# Side-chain swaps in a minibinder against an SDR family oxidoreductase

The target was an SDR family oxidoreductase from Pseudomonadota.

Target sequence: MPGAGIYAATKSALLAIMRTLAVECGPRGIRVNAVSPGVILTPMAASALPKDTVNALASRSLLQRNGVPDDISGTVAWLLSDDASYVTGQEIMVDGCFNIGGMRQ

Starting binder: GSEDLIIAVVIYDEDKNSKSAMVFEISEDSIKPYVANLGDDREEALRIVSRILSAAGRVSDDDEEPEEYAEAILDRIDKSGEGDVFEFPRQ

Computed backbone of the complex, before any changes:
Amino acid sequence: MPGAGIYAATKSALLAIMRTLAVECGPRGIRVNAVSPGVILTPMAASALPKDTVNALASRSLLQRNGVPDDISGTVAWLLSDDASYVTGQEIMVDGCFNIGGMRQ
Amino acid sequence: GSEDLIIAVVIYDEDKNSKSAMVFEISEDSIKPYVANLGDDREEALRIVSRILSAAGRVSDDDEEPEEYAEAILDRIDKSGEGDVFEFPRQ
Repeated sequence: MPGAGIYAATKSALLAIMRTLAVECGPRGIRVNAVSPGVILTPMAASALPKDTVNALASRSLLQRNGVPDDISGTVAWLLSDDASYVTGQEIMVDGCFNIGGMRQ
Repeated sequence: GSEDLIIAVVIYDEDKNSKSAMVFEISEDSIKPYVANLGDDREEALRIVSRILSAAGRVSDDDEEPEEYAEAILDRIDKSGEGDVFEFPRQ
């Protein structure tokens, strides 16, 4: 698993670079944003996990379900569209508010 | 999944009235580029990709420089952009 520790430690650095790019490139009309997915399960991945595991993950989100790829692609498509023309330098969490849901245990 | 990061970049060139869009899914082991439209501003795209690769600590497997790896990614994006459908990768 080469590079895994470096990547895990550098997610914050990638977000900082995203913000720096947004600052540097904004005057040229370039928008730069990041999406941080929560628990996202394909149907195949969900079927490969124990049912109790899938249900436990779902209960940790405020939306009481796990995310699917379409939950992410919609936000990405929006960020790429003119409807997001004033959105730059942002980290968008697409996670059903997973950490808050889990805190109610 | 929770360690994954997706960077979405939109480049708008007012002089040419053109828009380029790039999406990068970055994980522990890979950077997966997805393209809606690359446009004409390849030099700016290359610069941005190079900055992202450097920040991820990712240089090509061998002794390739970040700029060369960024060029290879952009070539893949150009070829994949023949499709009109944007599909986001699954976890």

All structures and outcomes here were computed rather than measured, and reflect how a model scored each interface when predicting binding.

## I6L/A55R

I6L/A55R scored far below its parent, the starting binder, which was retained. Binder Ile6, in the first strand, had paired backbones with target Val35, while Ala55, in the first helix, had rested on target Ile17. The mutant could not be placed reliably. Arginine may have been too bulky for alanine's niche, although leucine's weaker strand preference could also have mattered.

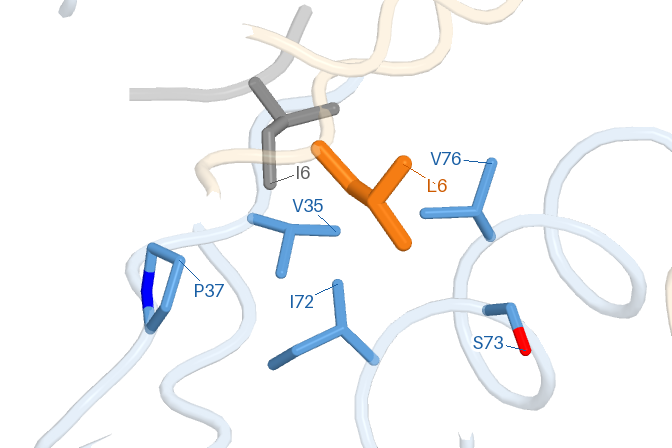
I6L overlaid on the parent's pose near target Val35 and Val76, with the old side chain gray, the new one orange and target residues blue. Dashes in these pictures mark polar contacts in a single prediction; the text follows the consensus of the predictions, so the two can differ.

## A21R/E44D

A21R/E44D scored above the parent and replaced it. In the binder's second strand, Arg21 lay against target Leu80 as alanine had. Asp44, in the first helix, kept glutamate's salt bridge to target Arg28 and its packing on Ile30. Binder Ala55 gained contact with target Leu14, while binder Lys19 lost a hydrogen bond to the target's Leu80 backbone. These shifts did not clearly explain the gain.

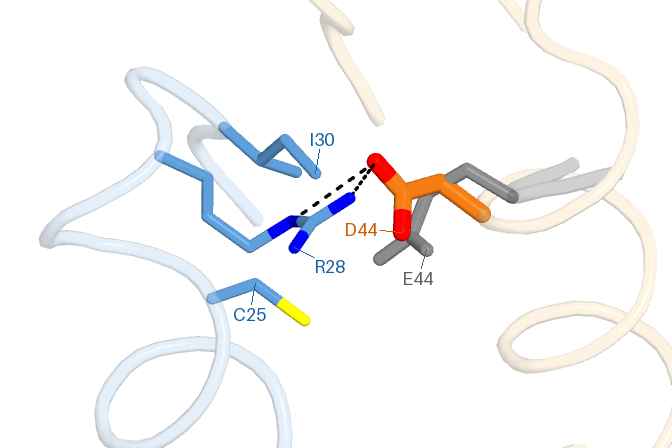
E44D beside target Cys25, Arg28 and Ile30.

## E3P/S27N/A56G

This mutant scored above the parent and was carried forward. Binder Glu3, in the opening loop, had packed and hydrogen-bonded with target Tyr7; proline only grazed target Pro37. Binder Asn27 and Gly56, like their predecessors, made little or no contact. Nearby, binder Ser2 settled on target Ile40, Asp4 hydrogen-bonded to target Lys11, and Ile6 reached target Val76. Proline may have reorganized the chain's start, but its effect was not isolated.

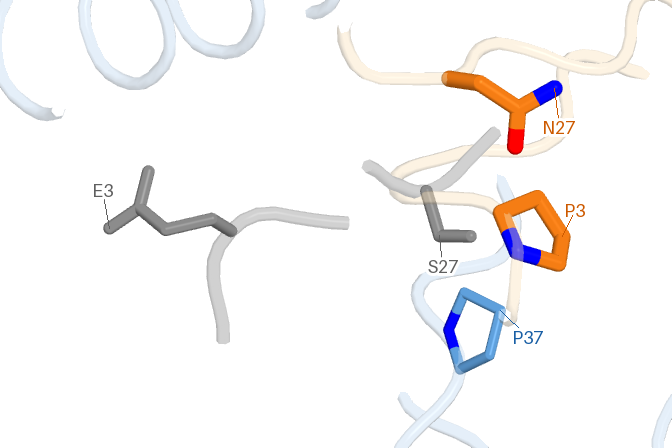
E3P/S27N, with the old binder overlaid on the new pose, near target Pro37.

## A8I/R21P

A8I/R21P scored far below the parent and was discarded. Binder Ile8 kept alanine's backbone pairing with target Asn33 and added packing on Ala34, Val35, Val76, Leu79 and Leu80. Binder Pro21 nearly lost arginine's contact with target Leu80. Lacking an amide hydrogen, proline may have disrupted the binder's sheet; alternatively, isoleucine may have crowded the interface.

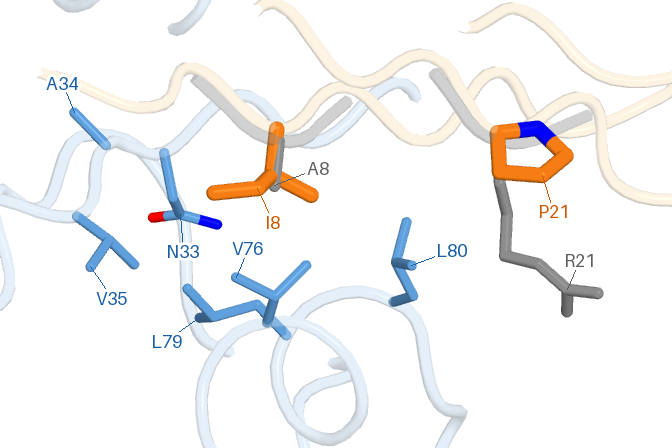
A8I/R21P with target Asn33, Val76, Leu79 and Leu80.

## V23L/I73N/R76V

The parent stayed, as this mutant scored far below it and had no dependable binding pose. Binder Val23, in the second strand, had packed on target Leu80, whereas binder Ile73 and Arg76, in the second helix, had no lasting target contact. Leucine may have fitted poorly, or polar Asn73 may have unsettled the binder's fold.

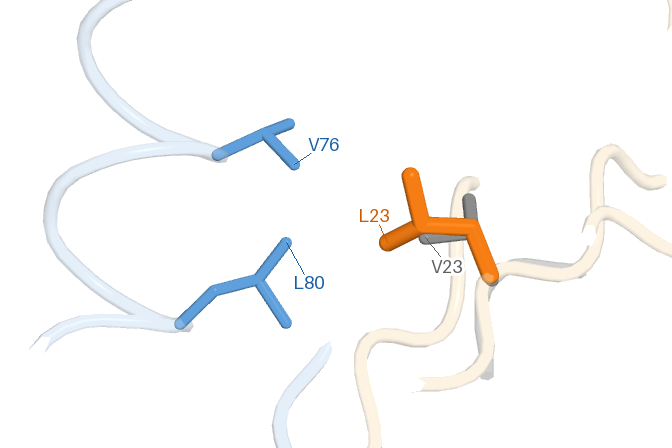
V23L near target Val76 and Leu80.

## L5Y/E28R/E65D

L5Y/E28R/E65D also scored far below the parent and was dropped. Binder Leu5 had nestled among target Lys11, Leu15, Ala34 and Ser36. In the binder's loops, Glu28 had touched target Tyr7 and Glu65 had no steady partner. No reliable complex emerged, possibly because tyrosine overfilled leucine's pocket.

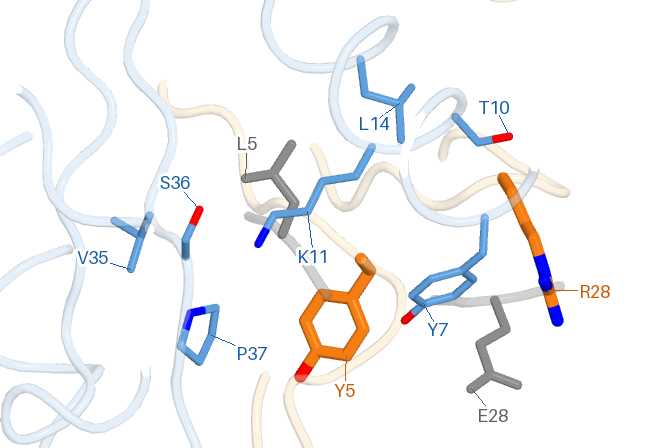
L5Y/E28R near target Tyr7, Lys11 and Ser36.

## E28F/I48K/R51Y

Scoring far below the parent, this mutant was set aside without a credible pose. Besides replacing binder Glu28 next to target Tyr7, it altered the first helix, where Ile48 had covered target Leu21 and Ile30, and Arg51 had packed on Leu21 and paired with target Glu24. Putting a charge on a hydrophobic patch while removing a salt bridge was plausibly costly.

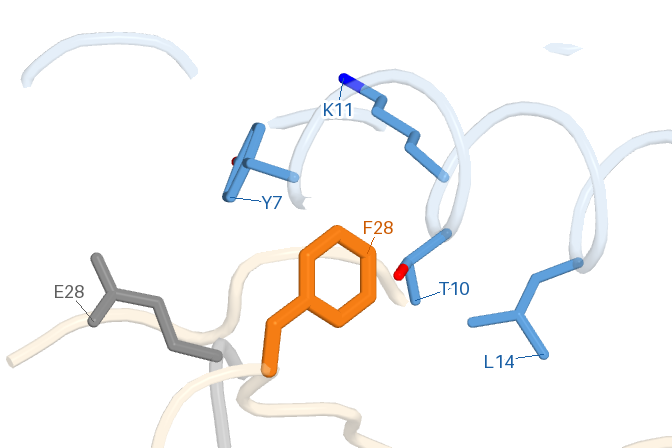
E28F near target Tyr7, Thr10, Lys11 and Leu14.

## L5A/R76L

L5A/R76L scored far below the parent, which remained. Its placement on the target was uncertain. Since binder Arg76 had no steady target contact, the likelier cause was that alanine left Leu5's pocket, beside target Leu15 and Ala34, largely empty.

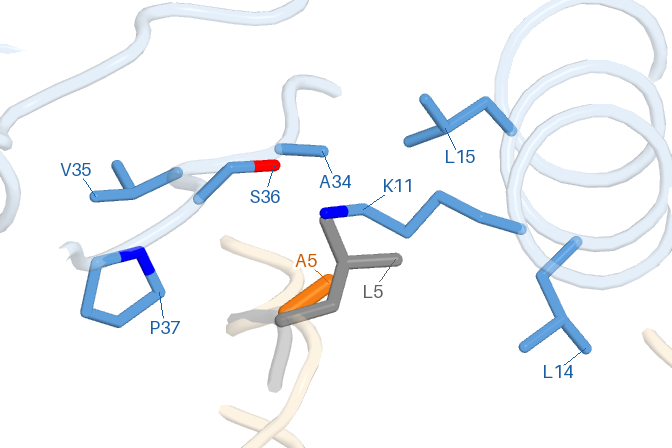
L5A among target Lys11, Leu15, Ala34 and Ser36.

## V10A/R58E/E68R

This mutant scored about level with the parent and was not adopted. Binder Ala10 preserved valine's backbone pairing with target Arg31 and its contact with Leu80, losing only side-chain packing on Arg31. Binder position 58 stayed off the interface, and Arg68 newly brushed target Thr42. Although a few contacts elsewhere lapsed, the result suggested that position 10 served mainly through its backbone.

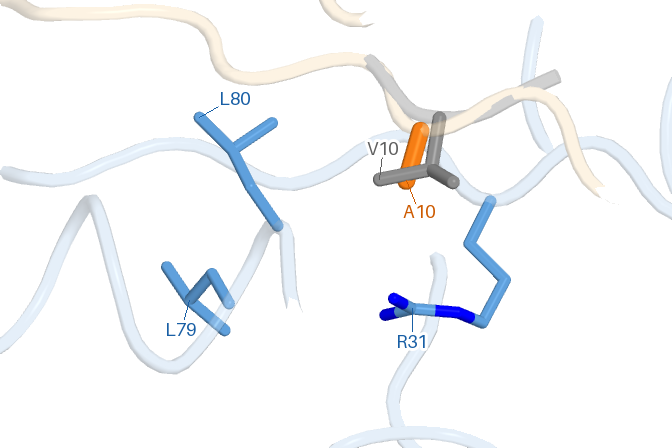
V10A beside target Arg31, Leu79 and Leu80.

## S2P/R47Y/I48V

S2P/R47Y/I48V scored above the parent and became the new one. Binder Arg47, in the first helix, had sat near the like charge of target Arg28. Tyrosine instead packed on target Leu21 and Cys25 and hydrogen-bonded to Glu24. Binder Val48 gave up most of isoleucine's packing, Pro2 kept serine's contact with target Ile40, and Ile7 gained target Leu14. Trading repulsion for a ring with a hydrogen-bonding tip was the likeliest benefit, though it was not tested alone.

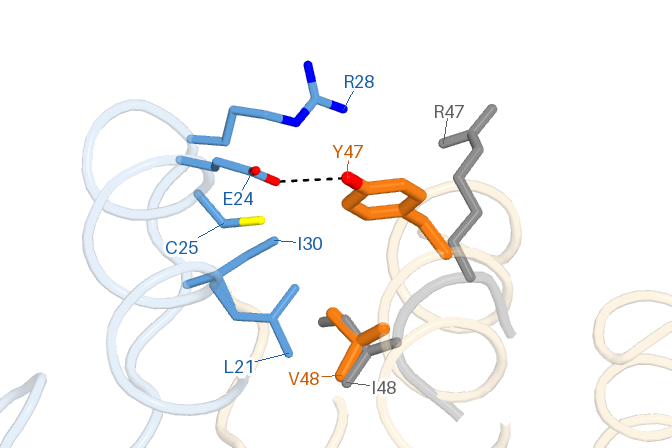
R47Y/I48V with target Leu21, Glu24, Cys25, Arg28 and Ile30.

## E28D/R76K

E28D/R76K scored neither appreciably above nor below the parent, which was kept. Both swaps conserved charge at peripheral binder positions: Asp28 skimmed target Tyr7 as glutamate had, and Lys76, like arginine, found no steady partner.

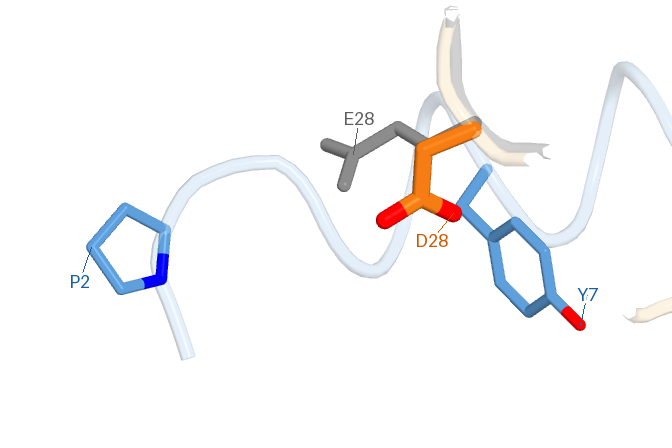
E28D near target Pro2 and Tyr7.

## I6Q/K19Y/Y47F

This mutant scored below the parent and was not retained. Binder Gln6 held the backbone pairing with target Val35 but lost isoleucine's packing on Val76. Binder Tyr19 exchanged lysine's salt bridge to target Asp82 for a hydrogen bond and packing. Binder Phe47 still touched target Cys25 but no longer Leu21 and, lacking a hydroxyl, could not bond to Glu24. Any of these losses could have contributed.

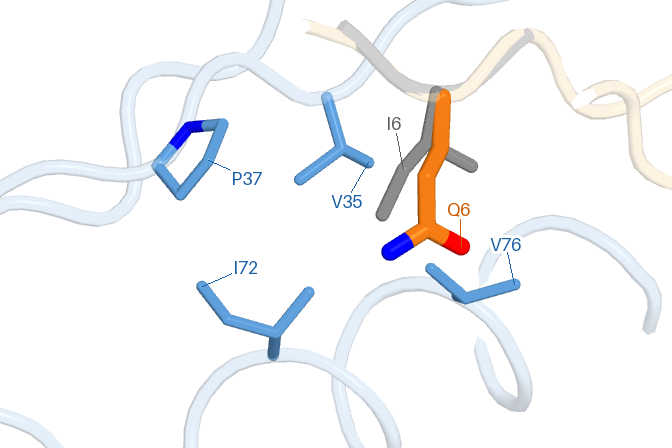
I6Q near target Val35, Pro37, Ile72 and Val76.

## I11F/R51E

I11F/R51E scored far below the parent and was rejected. Binder Phe11 packed on target Ile30 as isoleucine had, but Glu51 lost arginine's packing on target Ile17 and Leu21 and its salt bridge to Glu24. The binder shifted, and its Tyr12 lost backbone pairing with target Gly29. Repulsion between the glutamates was a plausible cause.

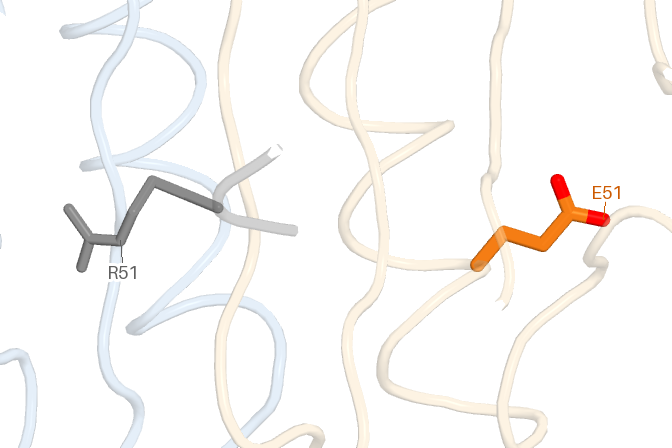
R51E, with the old binder overlaid on the new pose and no target residue close enough to be drawn.

## V9A/V35L/R51E

The parent was unchanged after this mutant scored far below it, with no trustworthy pose. Binder Val9 had packed on target Val32, while binder Val35, in the third strand, had no steady target contact. The recurring charge reversal again implicated binder position 51, though the smaller Ala9 may have added a packing defect.

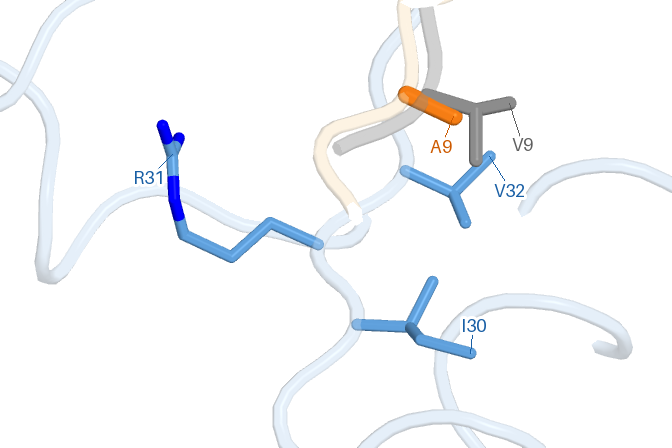
V9A beside target Ile30, Arg31 and Val32.

## P3E/I7A/R58G

P3E/I7A/R58G scored far below the parent and went no further. The model could not dock it convincingly. Binder Pro3 had only grazed target Pro37, and Arg58 had no lasting partner. Because earlier parents had tolerated Glu3, suspicion fell more on binder Ala7, probably too short to replace isoleucine against target Leu14.

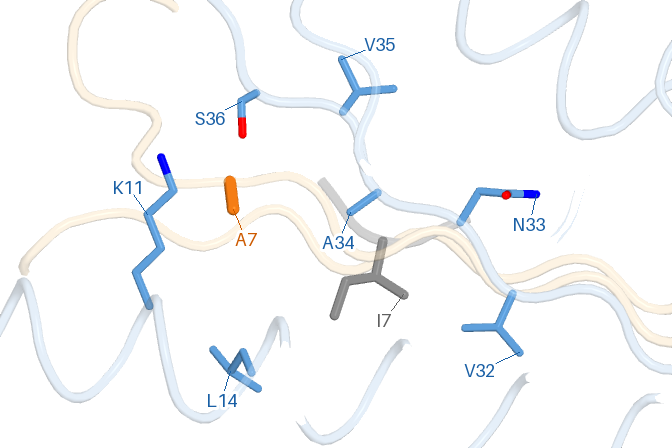
I7A overlaid on the parent's pose near target Lys11, Leu14 and Ala34.

## L5N/I26V

This mutant scored far below the parent, lacked a reliable pose and was dropped. Asparagine put a polar amide where binder Leu5 had packed by target Leu15 and Ala34, and valine shortened binder Ile26, which had touched target Leu14. Both could have loosened hydrophobic packing.

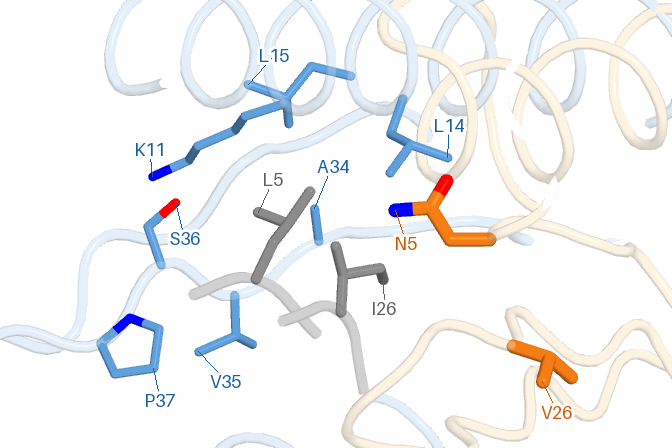
L5N/I26V overlaid on the parent's pose near target Leu14, Leu15 and Ala34.

## L5H/I7P/R21Y

L5H/I7P/R21Y scored far below the parent, could not be positioned with confidence and was discarded. Histidine brought a polar ring to binder Leu5's pocket, and proline replaced Ile7, which had packed on target Leu14, within the pairing strand. Tyrosine replaced binder Arg21, which by now both packed on target Leu80 and hydrogen-bonded to its backbone. Each swap was a plausible liability.

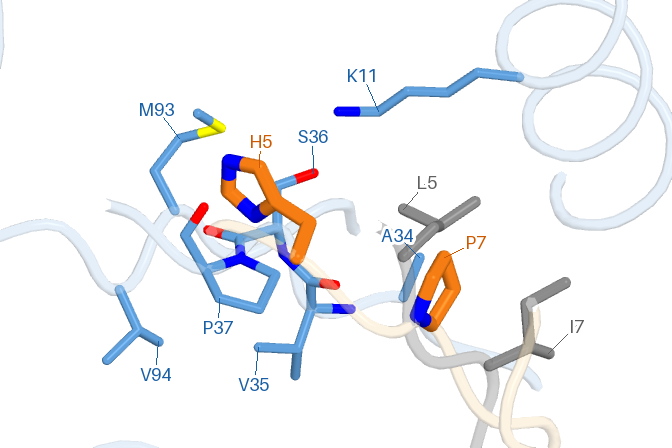
L5H/I7P overlaid on the parent's pose near target Lys11, Ala34 and Ser36.

## What the target favored

The best design carried S2P/E3P/A21R/S27N/E44D/R47Y/I48V/A56G. It scored far above the starting binder, with a confidently predicted interface.

Final binder: GPPDLIIAVVIYDEDKNSKSRMVFEINEDSIKPYVANLGDDREDALYVVSRILSAGGRVSDDDEEPEEYAEAILDRIDKSGEGDVFEFPRQ

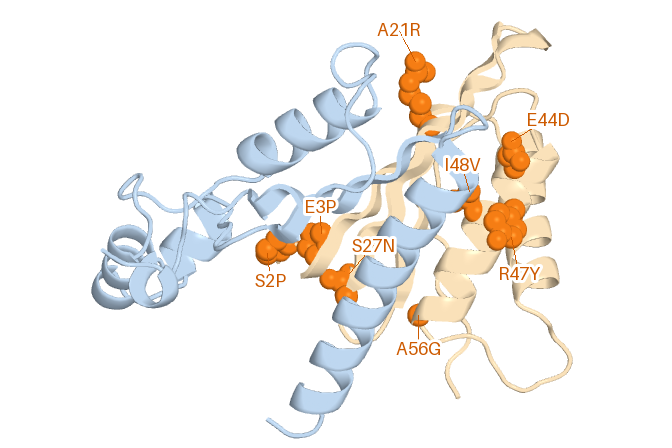
The final complex, with the target pale blue, the binder pale orange and side chains that differ from the start as orange spheres.

The predictions favored a binder strand that extended the target's sheet, pairing positions 6, 8, 10 and 12 with target Val35, Asn33, Arg31 and Gly29. Aliphatic side chains suited binder positions 5, 6, 7 and 9, although position 10 tolerated alanine. Every mutant replacing Leu5, whether with a larger, smaller or polar residue, scored far below its parent.

On the binder's first helix, the favored combination was an acid at 44 for target Arg28, tyrosine at 47 for target Leu21, Cys25 and Glu24, and arginine at 51 for Glu24. On the second strand, Lys19 and Arg21 complemented target Asp82 and Leu80.

Since swaps always came in groups, individual preferences remained inferences. The predictions argued against prolines within the binder's strands, an acid at position 51, and charged or undersized side chains in the hydrophobic core of the interface.